# Editing a minibinder against a response regulator

The target is a two-component signal transduction system response regulator from the Bacteroidota/Chlorobiota group.

Target sequence: MFLLHYLYLADYSMHNILIVEDEFIIAMLIEKQVRKLGYMVVGKVANGEGAIQRVKDGGVDLVLMDIKINGDLDGIQTMHEIQRFSTVPVIYITGNSDPATRERAMATNPSGYIIKPIETEALRVEIEAALGTST

Starting binder sequence: QSPAEIRENPAIVKLQRLARELREAAKKSPKKARQVKNEIKRFVDENFPEEDARAVKAILKANYG

Backbone model:
């Protein structure tokens, strides 16, 4: 009884979001939008290797992943690596509407796909769907 | 506050567009990059809280000179 009540209260805990974006002003703005929606930002990383390590460290409930990021891995390749060891959901954020890129992204079975510029209401809808917090 | 009461902030959307424009300008022309950087500084001073405007300016200095 008390354990179930305690677990129910834990369901009101803020969810932890990792932002993967190499344009620092945009990363700051996404963080602001995420926090305004009532979520925690546990990290902002600028490349795929940083994203992989941060998910490995634990405590990440959702990844907001820019597809085009600097380094050896793009965002889609980064999620393929993450999916070798984690079931964390991903929402892709992209300025690129190219059908081939979208098809590659969909192969990682993402929770959502947002075209830049990022509107706060679009972000809310996708995050709620990814975390199962829809009203 | 319900989710329906959270609204798009037009200033956030415009600043995202300006930030992308600056990145592209920095690839092509120092003069154009400087112009866009100055536009961002003016825009954040006019449309964002002082704390946010300072944060953006710090990012500009660290990444775009």
């Amino acid at each position: 009884m008390f354990l179930l009540h305690y677990l129910y209260l834990a369901d009101y805990s803020m969810h932890n979001i990792l932002i993967v974006e190499d344009e620092f002003i945009i990363a700051m703005l996404i963080e602001k939008q995420v926090r305004k929606l009532g979520y925690m930002v546990v990290g902002k990383v600028a490349n795929g290797e940083g994203a992989i390590q941060r998910v490995k460290d634990g405590g990440v409930d959702l990844v907001l992943m820019d597809i085009k990021i600097n380094g050896d891995l793009d965002g889609i390749q980064t999620m393929h690596e993450i999916q070798r060891f984690s079931t964390v959901p991903v929402i892709y954020i992209t300025g690129n509407s190219d059908p081939a890129t979208r098809e590659r992204a969909m192969a990682t079975n993402p929770s959502g796909y947002i075209i830049k510029p990022i509107e706060t209401e679009a972000l809310r809808v996708e995050i709620e769907a990814a975390l199962g917090t829809s009203t | 506050q319900s989710p329906a009461e959270i609204r798009e902030n037009p200033a956030i959307v415009k600043l995202q567009r300006l930030a992308r424009e600056l990145r592209e300008a920095a690839k092509k022309s120092p003069k154009k990059a400087r112009q866009v950087k100055n536009e961002i500084k003016r825009f954040v001073d006019e449309n964002f809280p002082e704390e946010d405007a300072r944060a953006v300016k710090a990012i500009l200095k660290a990444n775009y000179g």

Every structure and binding effect here is a computed prediction rather than a measurement.

## Step 1: I59E

Suppose the binder takes the edit I59E: what happens to binding? It is predicted to weaken sharply. In the binder's third helix, I59 rests against a hydrophobic patch formed by the target's F24, I25 and M28. Glutamate keeps only the F24 contact, and the binder's R20 shifts from the target's I26 to G95. The likely cost is placing a charge, which prefers water, on a greasy surface. The starting design remains the parent sequence.

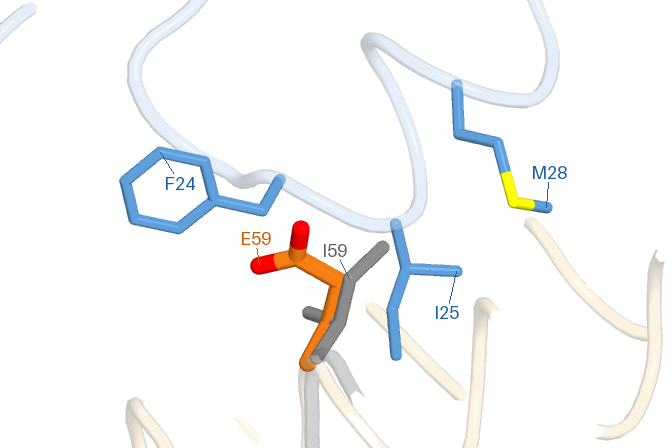
I59E, with the old side chain in gray, the new one in orange and the target's F24, I25 and M28 in blue. Only one of the repeated predictions is pictured each time, with dashes for its possible hydrogen bonds; the text counts only contacts that most of the models share.

## Step 2: R23H and I59L

Is the pairing of R23H and I59L beneficial, detrimental or neutral? Strongly detrimental, the prediction says. In the binder's first helix, R23 forms a salt bridge with the target's D22. Histidine, shorter and mostly uncharged, loses that bridge but still touches the target's E23. Leucine at 59 keeps isoleucine's partners, while the binder's I12 loses the target's L29. The missing salt bridge is the natural suspect, although leucine's different shape could also matter. Neither edit is kept.

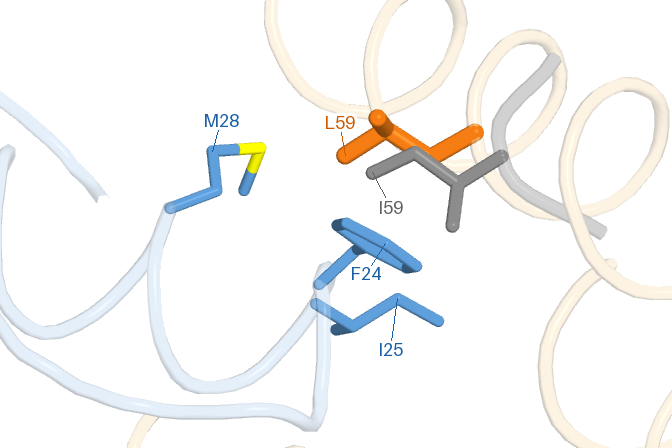
I59L beside the target's F24, I25 and M28.

## Step 3: I59W

Does I59W compromise recognition of the target? Yes, predicted recognition suffers badly. Isoleucine fits against the target's F24, I25 and M28, but the tryptophan variant cannot be placed reliably, so there are no new contacts to inspect. Its fused rings may be too bulky for this spot, hydrophobic though they are. The parent sequence keeps I59.

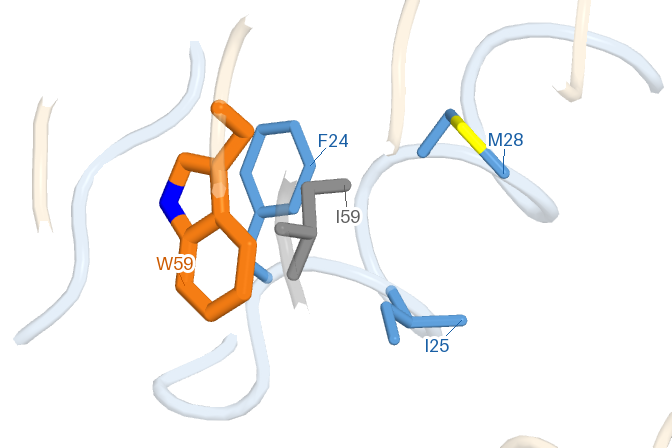
I59W with the target's F24, I25 and M28.

## Step 4: R20M

Might the R20M variant bind more poorly? No, it is predicted to bind better. In the binder's first helix, R20 lies against the target's I26 and K116, and methionine keeps the same partners. The gain plausibly comes from chemistry: a flexible, uncharged side chain suits I26 and removes a positive charge from beside a lysine. R20M joins the parent sequence.

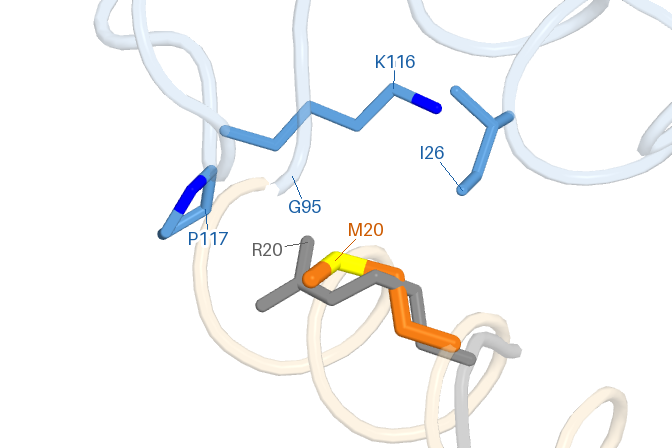
R20M among the target's I26, G95, K116 and P117.

## Step 5: Q16W and R17E

Is the binder improved by Q16W and R17E? It appears not, as modeled binding is far worse. Both sit in the first helix, where Q16 hydrogen-bonds to the backbone of the target's I118. Tryptophan spreads over more of the target, reaching I26, L29, I30 and K116, but gives up that bond. Glutamate at 17 loses arginine's contact with the target's P117, and the binder's V13 leaves P117 too.

The binder's R23 gains a hydrogen bond to the backbone of the target's K68, yet the new contacts apparently cannot replace the old fit. Either edit could be responsible, and both are dropped.

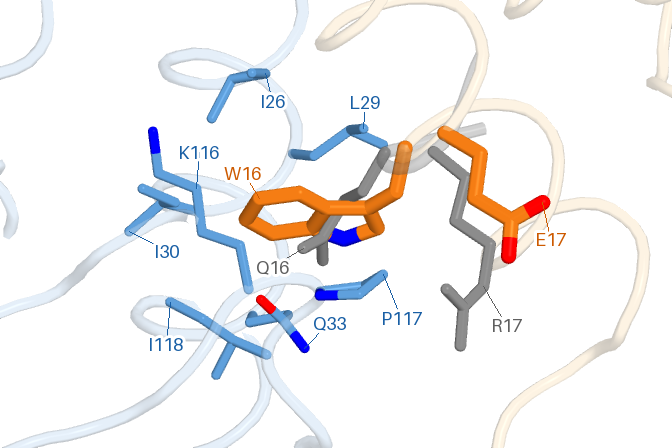
Q16W and R17E with the target's I26, L29, I30, Q33, K116, P117 and I118.

## Step 6: M20W and F48R

How would you describe the impact of M20W and F48R? Very negative, according to the prediction. The binder's M20 meets the target's I26 and K116, while its loop residue F48 just grazes the target's L29. The variant has no dependable bound arrangement. Crowding at 20 and a new charge near a leucine are both possible causes, and the parent sequence stays as it is.

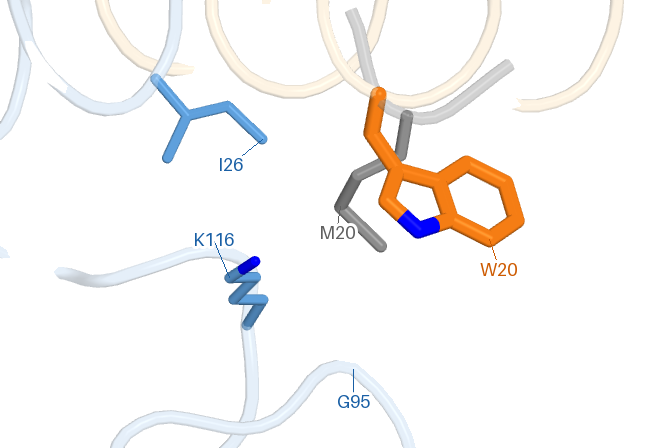
M20W, with the variant laid onto the earlier design's pose, near the target's I26, G95 and K116.

## Step 7: N9E and S29D

Suppose N9E and S29D are introduced: how does binding respond? It is expected to improve. Binder position 9 is in the first helix and position 29 is in a loop, and neither holds a steady contact with the target before or after this step. Added negative charge might matter at longer range, but the contacts do not explain the gain or say which edit earns it. Both enter the parent sequence.

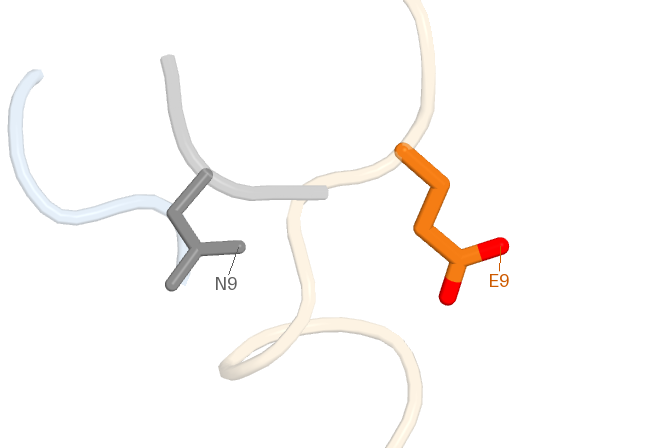
N9E, with the old binder laid onto the new pose and no target residue close enough to draw.

## Step 8: K31A

Would you call K31A beneficial, detrimental or neutral? Neutral, by prediction. K31 belongs to the binder's second helix and makes no lasting contact with the target, and neither does alanine. The interface seems to have little use for this lysine. With nothing gained, the edit is set aside.

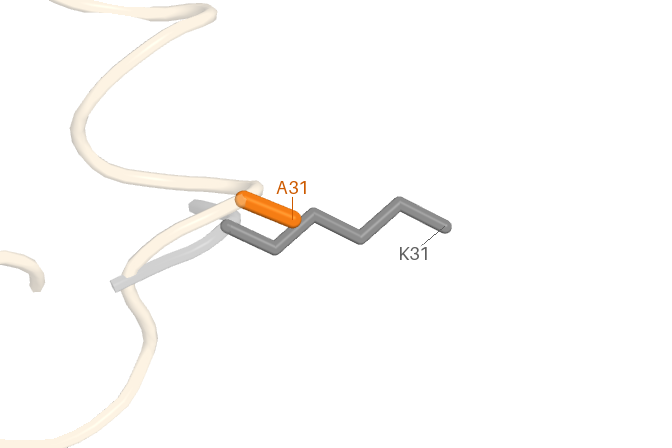
K31A, with no target residue near enough to show.

## Step 9: A25E and N63E

Do A25E and N63E compromise recognition? No, predicted recognition is about the same. Position 25, in the binder's first helix, does not engage the target as either residue. In the third helix, N63 touches the target's F24, and glutamate does likewise. A charge seems easier to accept here than at 59, perhaps because position 63 meets only the rim of the hydrophobic patch. Neither edit is carried forward.

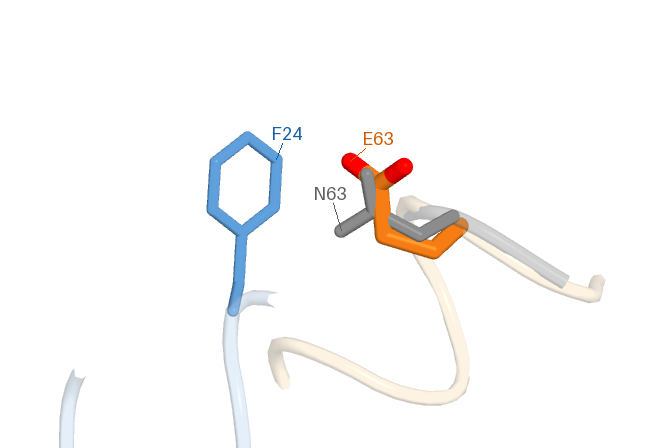
N63E next to the target's F24.

## Step 10: L15Y and N63S

Might a variant with L15Y and N63S bind more poorly? Yes, much poorer binding is expected. The binder's L15, in the first helix, nestles against the target's I25 and L29, while N63 touches the target's F24. No trustworthy complex emerges after the edits. Tyrosine's larger ring and polar hydroxyl may fit badly between those aliphatic side chains, though the serine cannot be cleared of blame. Both edits are discarded.

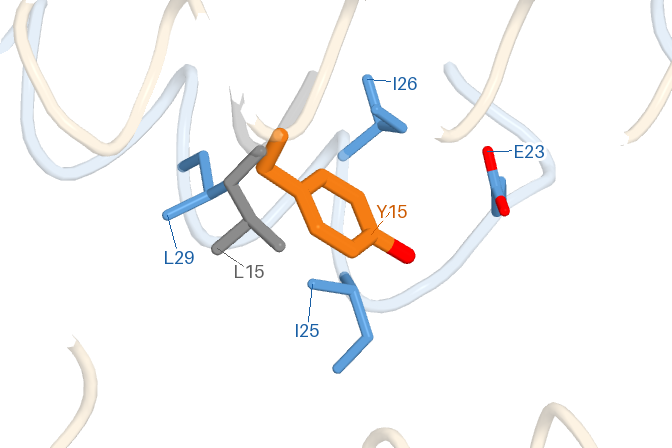
L15Y with the target's E23, I25, I26 and L29.

## Step 11: L15W and M20R

Is the binder improved by L15W and M20R? It seems not, since predicted binding falls steeply. Tryptophan replaces the leucine facing the target's I25 and L29, and arginine returns to the position beside the target's K116. The variant's placement is too uncertain to read contacts from. Undoing the favorable R20M probably hurts, and the bulk at 15 may add to the damage. The parent sequence retains L15 and M20.

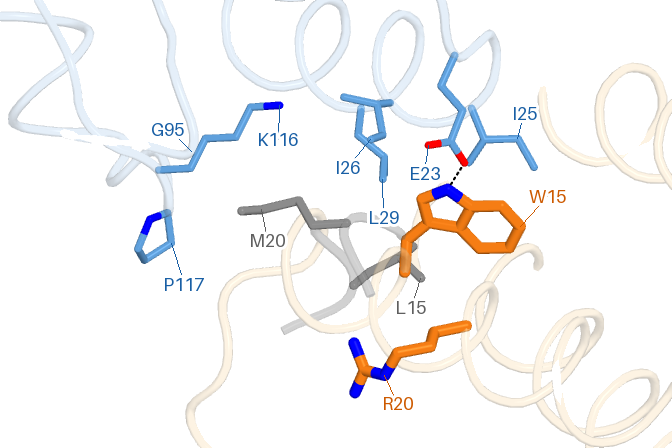
L15W and M20R with target residues including I25, I26, L29 and K116.

## Step 12: I59Y and N63A

What impact do I59Y and N63A have on binding? A negligible one, in the model. Tyrosine keeps isoleucine's contacts with the target's F24 and I25 and adds a hydrogen bond to its E23, while alanine at 63 lets go of F24. Elsewhere, the binder's A55 picks up F24 and its E9 reaches the target's T120, but its L60 loses I25 and its Y64 loses a hydrogen bond to E23.

This looks like an even trade, with Y59 taking over Y64's partner. Position 59 can evidently hold an aromatic ring, at least alongside N63A. The parent sequence is unchanged.

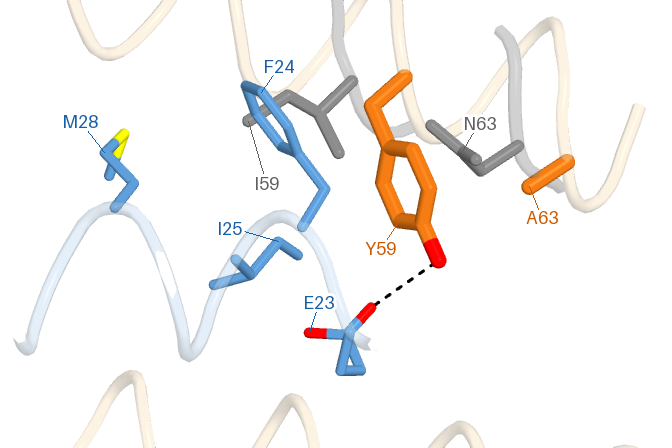
I59Y and N63A beside the target's E23, F24, I25 and M28.

## Step 13: L15P and A19T

Suppose the binder receives L15P and A19T: what happens? Binding is predicted to become far weaker. Proline at 15 still touches the target's L29 but loses I25. Threonine at 19 keeps alanine's contacts with the target's I25 and I26 and adds E23, while the binder's N63 comes off the target's F24.

Proline lacks the backbone NH that a helix uses for hydrogen bonding, and branched threonine is less comfortable in a helix than alanine. Either could disturb the binding face of the first helix, and neither is kept.

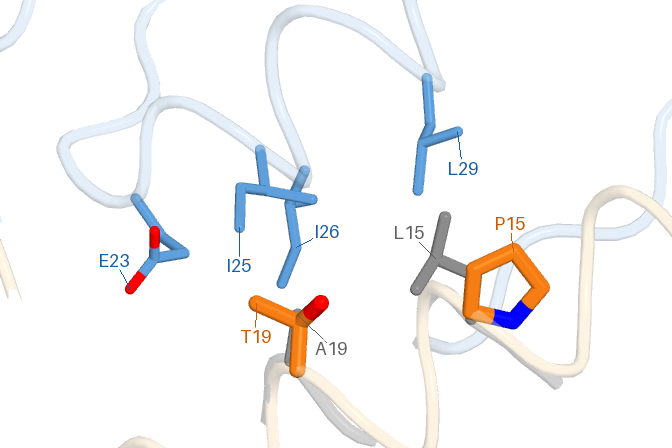
L15P and A19T with the target's E23, I25, I26 and L29.

## Step 14: P10A and K27P

Are P10A and K27P together beneficial, detrimental or neutral? Beneficial, the prediction says. Neither binder position has a steady target contact before or after, but the neighboring E9 now rests against the target's T120. Alanine at 10 may make the first helix more regular, and proline at 27 may stiffen the loop that follows it. These are inferences, and the credit cannot be divided. Both edits join the parent sequence.

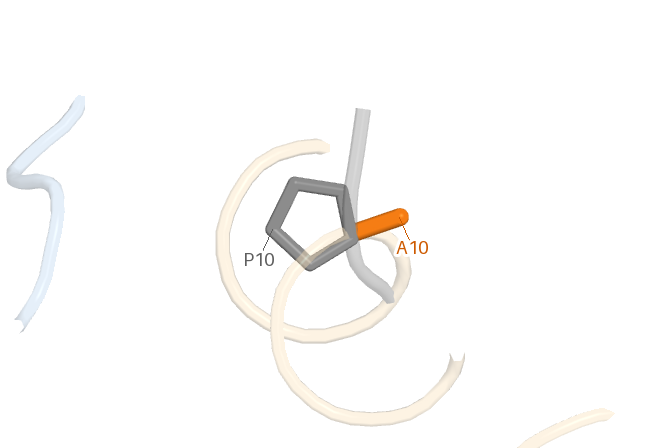
P10A, with no target residue close enough to draw.

## Step 15: L15W and V56M

Do L15W and V56M compromise recognition? Yes, modeled recognition is severely compromised. The binder's L15 contacts the target's I25 and L29, and V56, in the third helix, contacts the target's I25 and M28. With both enlarged, no convincing bound structure is found, which suggests crowding around I25. Every replacement of L15 has fared badly, though always in company with another edit. The pair is rejected.

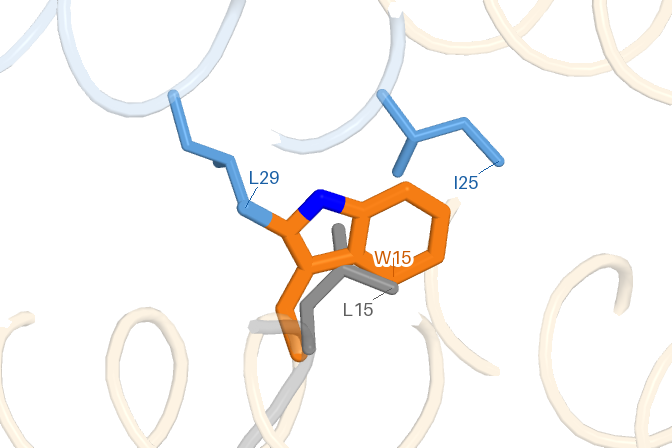
L15W against the target's I25 and L29.

## Step 16: V56A

Might V56A be expected to weaken binding? No, predicted binding is similar. Valine sits against the target's I25 and M28, whereas the smaller alanine only brushes them. Close packing at binder position 56 therefore seems dispensable, perhaps because its neighbors still cover much of the patch. The parent sequence keeps valine.

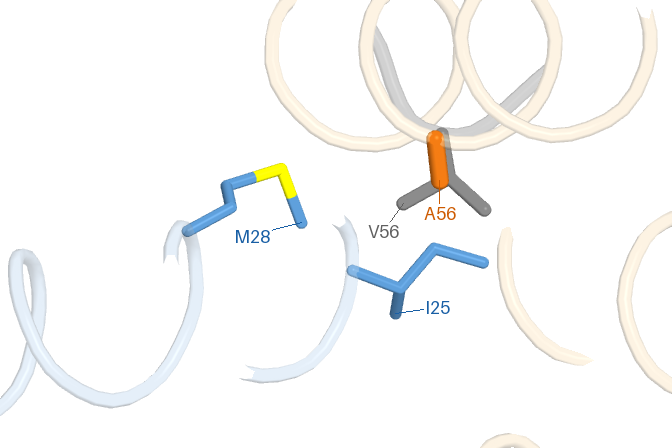
V56A beside the target's I25 and M28.

## Step 17: E9N and K41L

Is the binder improved by E9N and K41L? It appears not, as computed binding hardly changes. In the current parent sequence, E9 hydrogen-bonds to the backbone and side chain of the target's T120. Asparagine preserves those bonds, though it loses the packing against T120. Position 41, in the binder's second helix, stays out of steady contact. A negative charge at 9 thus seems unnecessary in this setting. Neither edit is adopted.

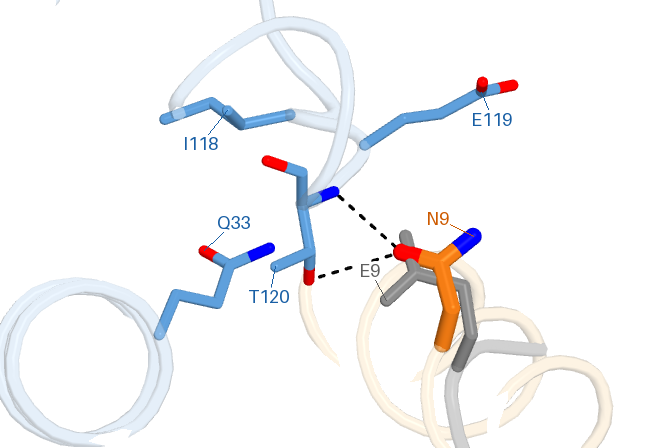
E9N with the target's Q33, I118, E119 and T120.

## Step 18: A25Q and R42K

How would you describe the effect of A25Q and R42K? Negligible, going by the prediction. The positions lie in the binder's first and second helices, and neither engages the target before or after. A polar replacement and a charge-preserving swap away from the interface would be expected to do little. The parent sequence stands.

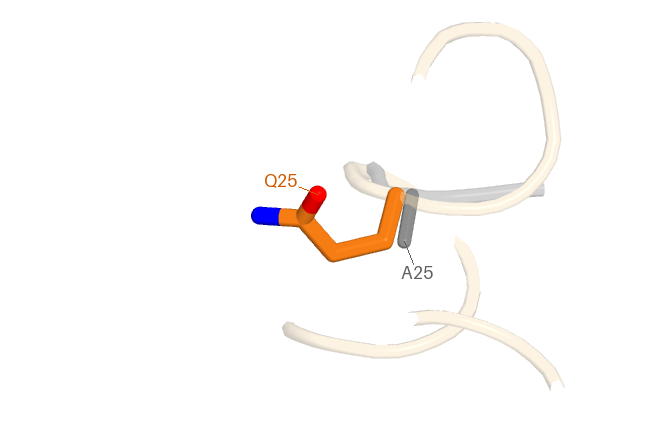
A25Q, with no target residue near enough to appear.

## The resulting design

The best design comes from step 14 and carries N9E, P10A, R20M, K27P and S29D. It is predicted to bind far better than the start, and its interface is modeled with confidence.

Final binder sequence: QSPAEIREEAAIVKLQRLAMELREAAPKDPKKARQVKNEIKRFVDENFPEEDARAVKAILKANYG

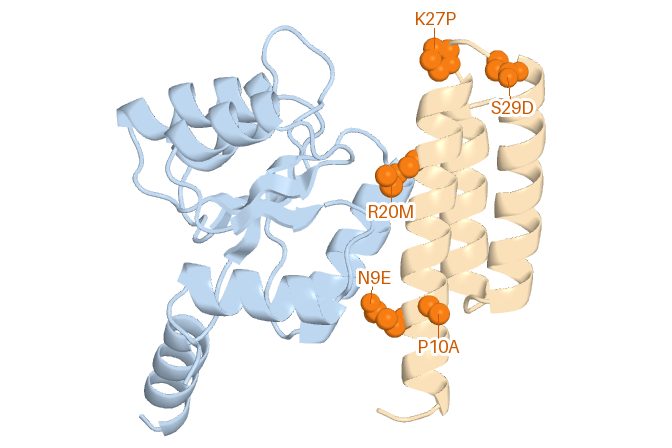
The whole final complex, with the target in pale blue, the binder in pale orange and side chains that differ from the start as orange spheres.

## What this target wants from a binder

The predictions favor modestly sized hydrophobic side chains over the target's F24, I25, I26, M28 and L29. The binder supplies I12, L15 and A19 from its first helix and V56, I59 and L60 from its third. Leucine is the safest choice at 15, while 56 tolerates alanine, and 59 accepts isoleucine or, with N63A, tyrosine.

Around that patch, the favored design has matching polar partners. The binder's R23 forms salt bridges with the target's E21, D22 and D66, and its Q16 hydrogen-bonds to the target's Q33 and I118 backbone. The binder's E8, D52 and Y64 pair with the target's K36, K32 and E23, respectively, and either glutamate or asparagine at 9 can bond to the target's T120. Beside the target's K116, uncharged methionine is preferred to arginine at binder position 20. Positions without direct contacts also deserve attention, since paired edits there improve predicted binding.

The predictions argue against glutamate or tryptophan at 59. Less certainly, because the edits come in pairs, they also discourage aromatic residues or proline at 15, tryptophan at 16 or 20, and giving up the salt bridge at 23.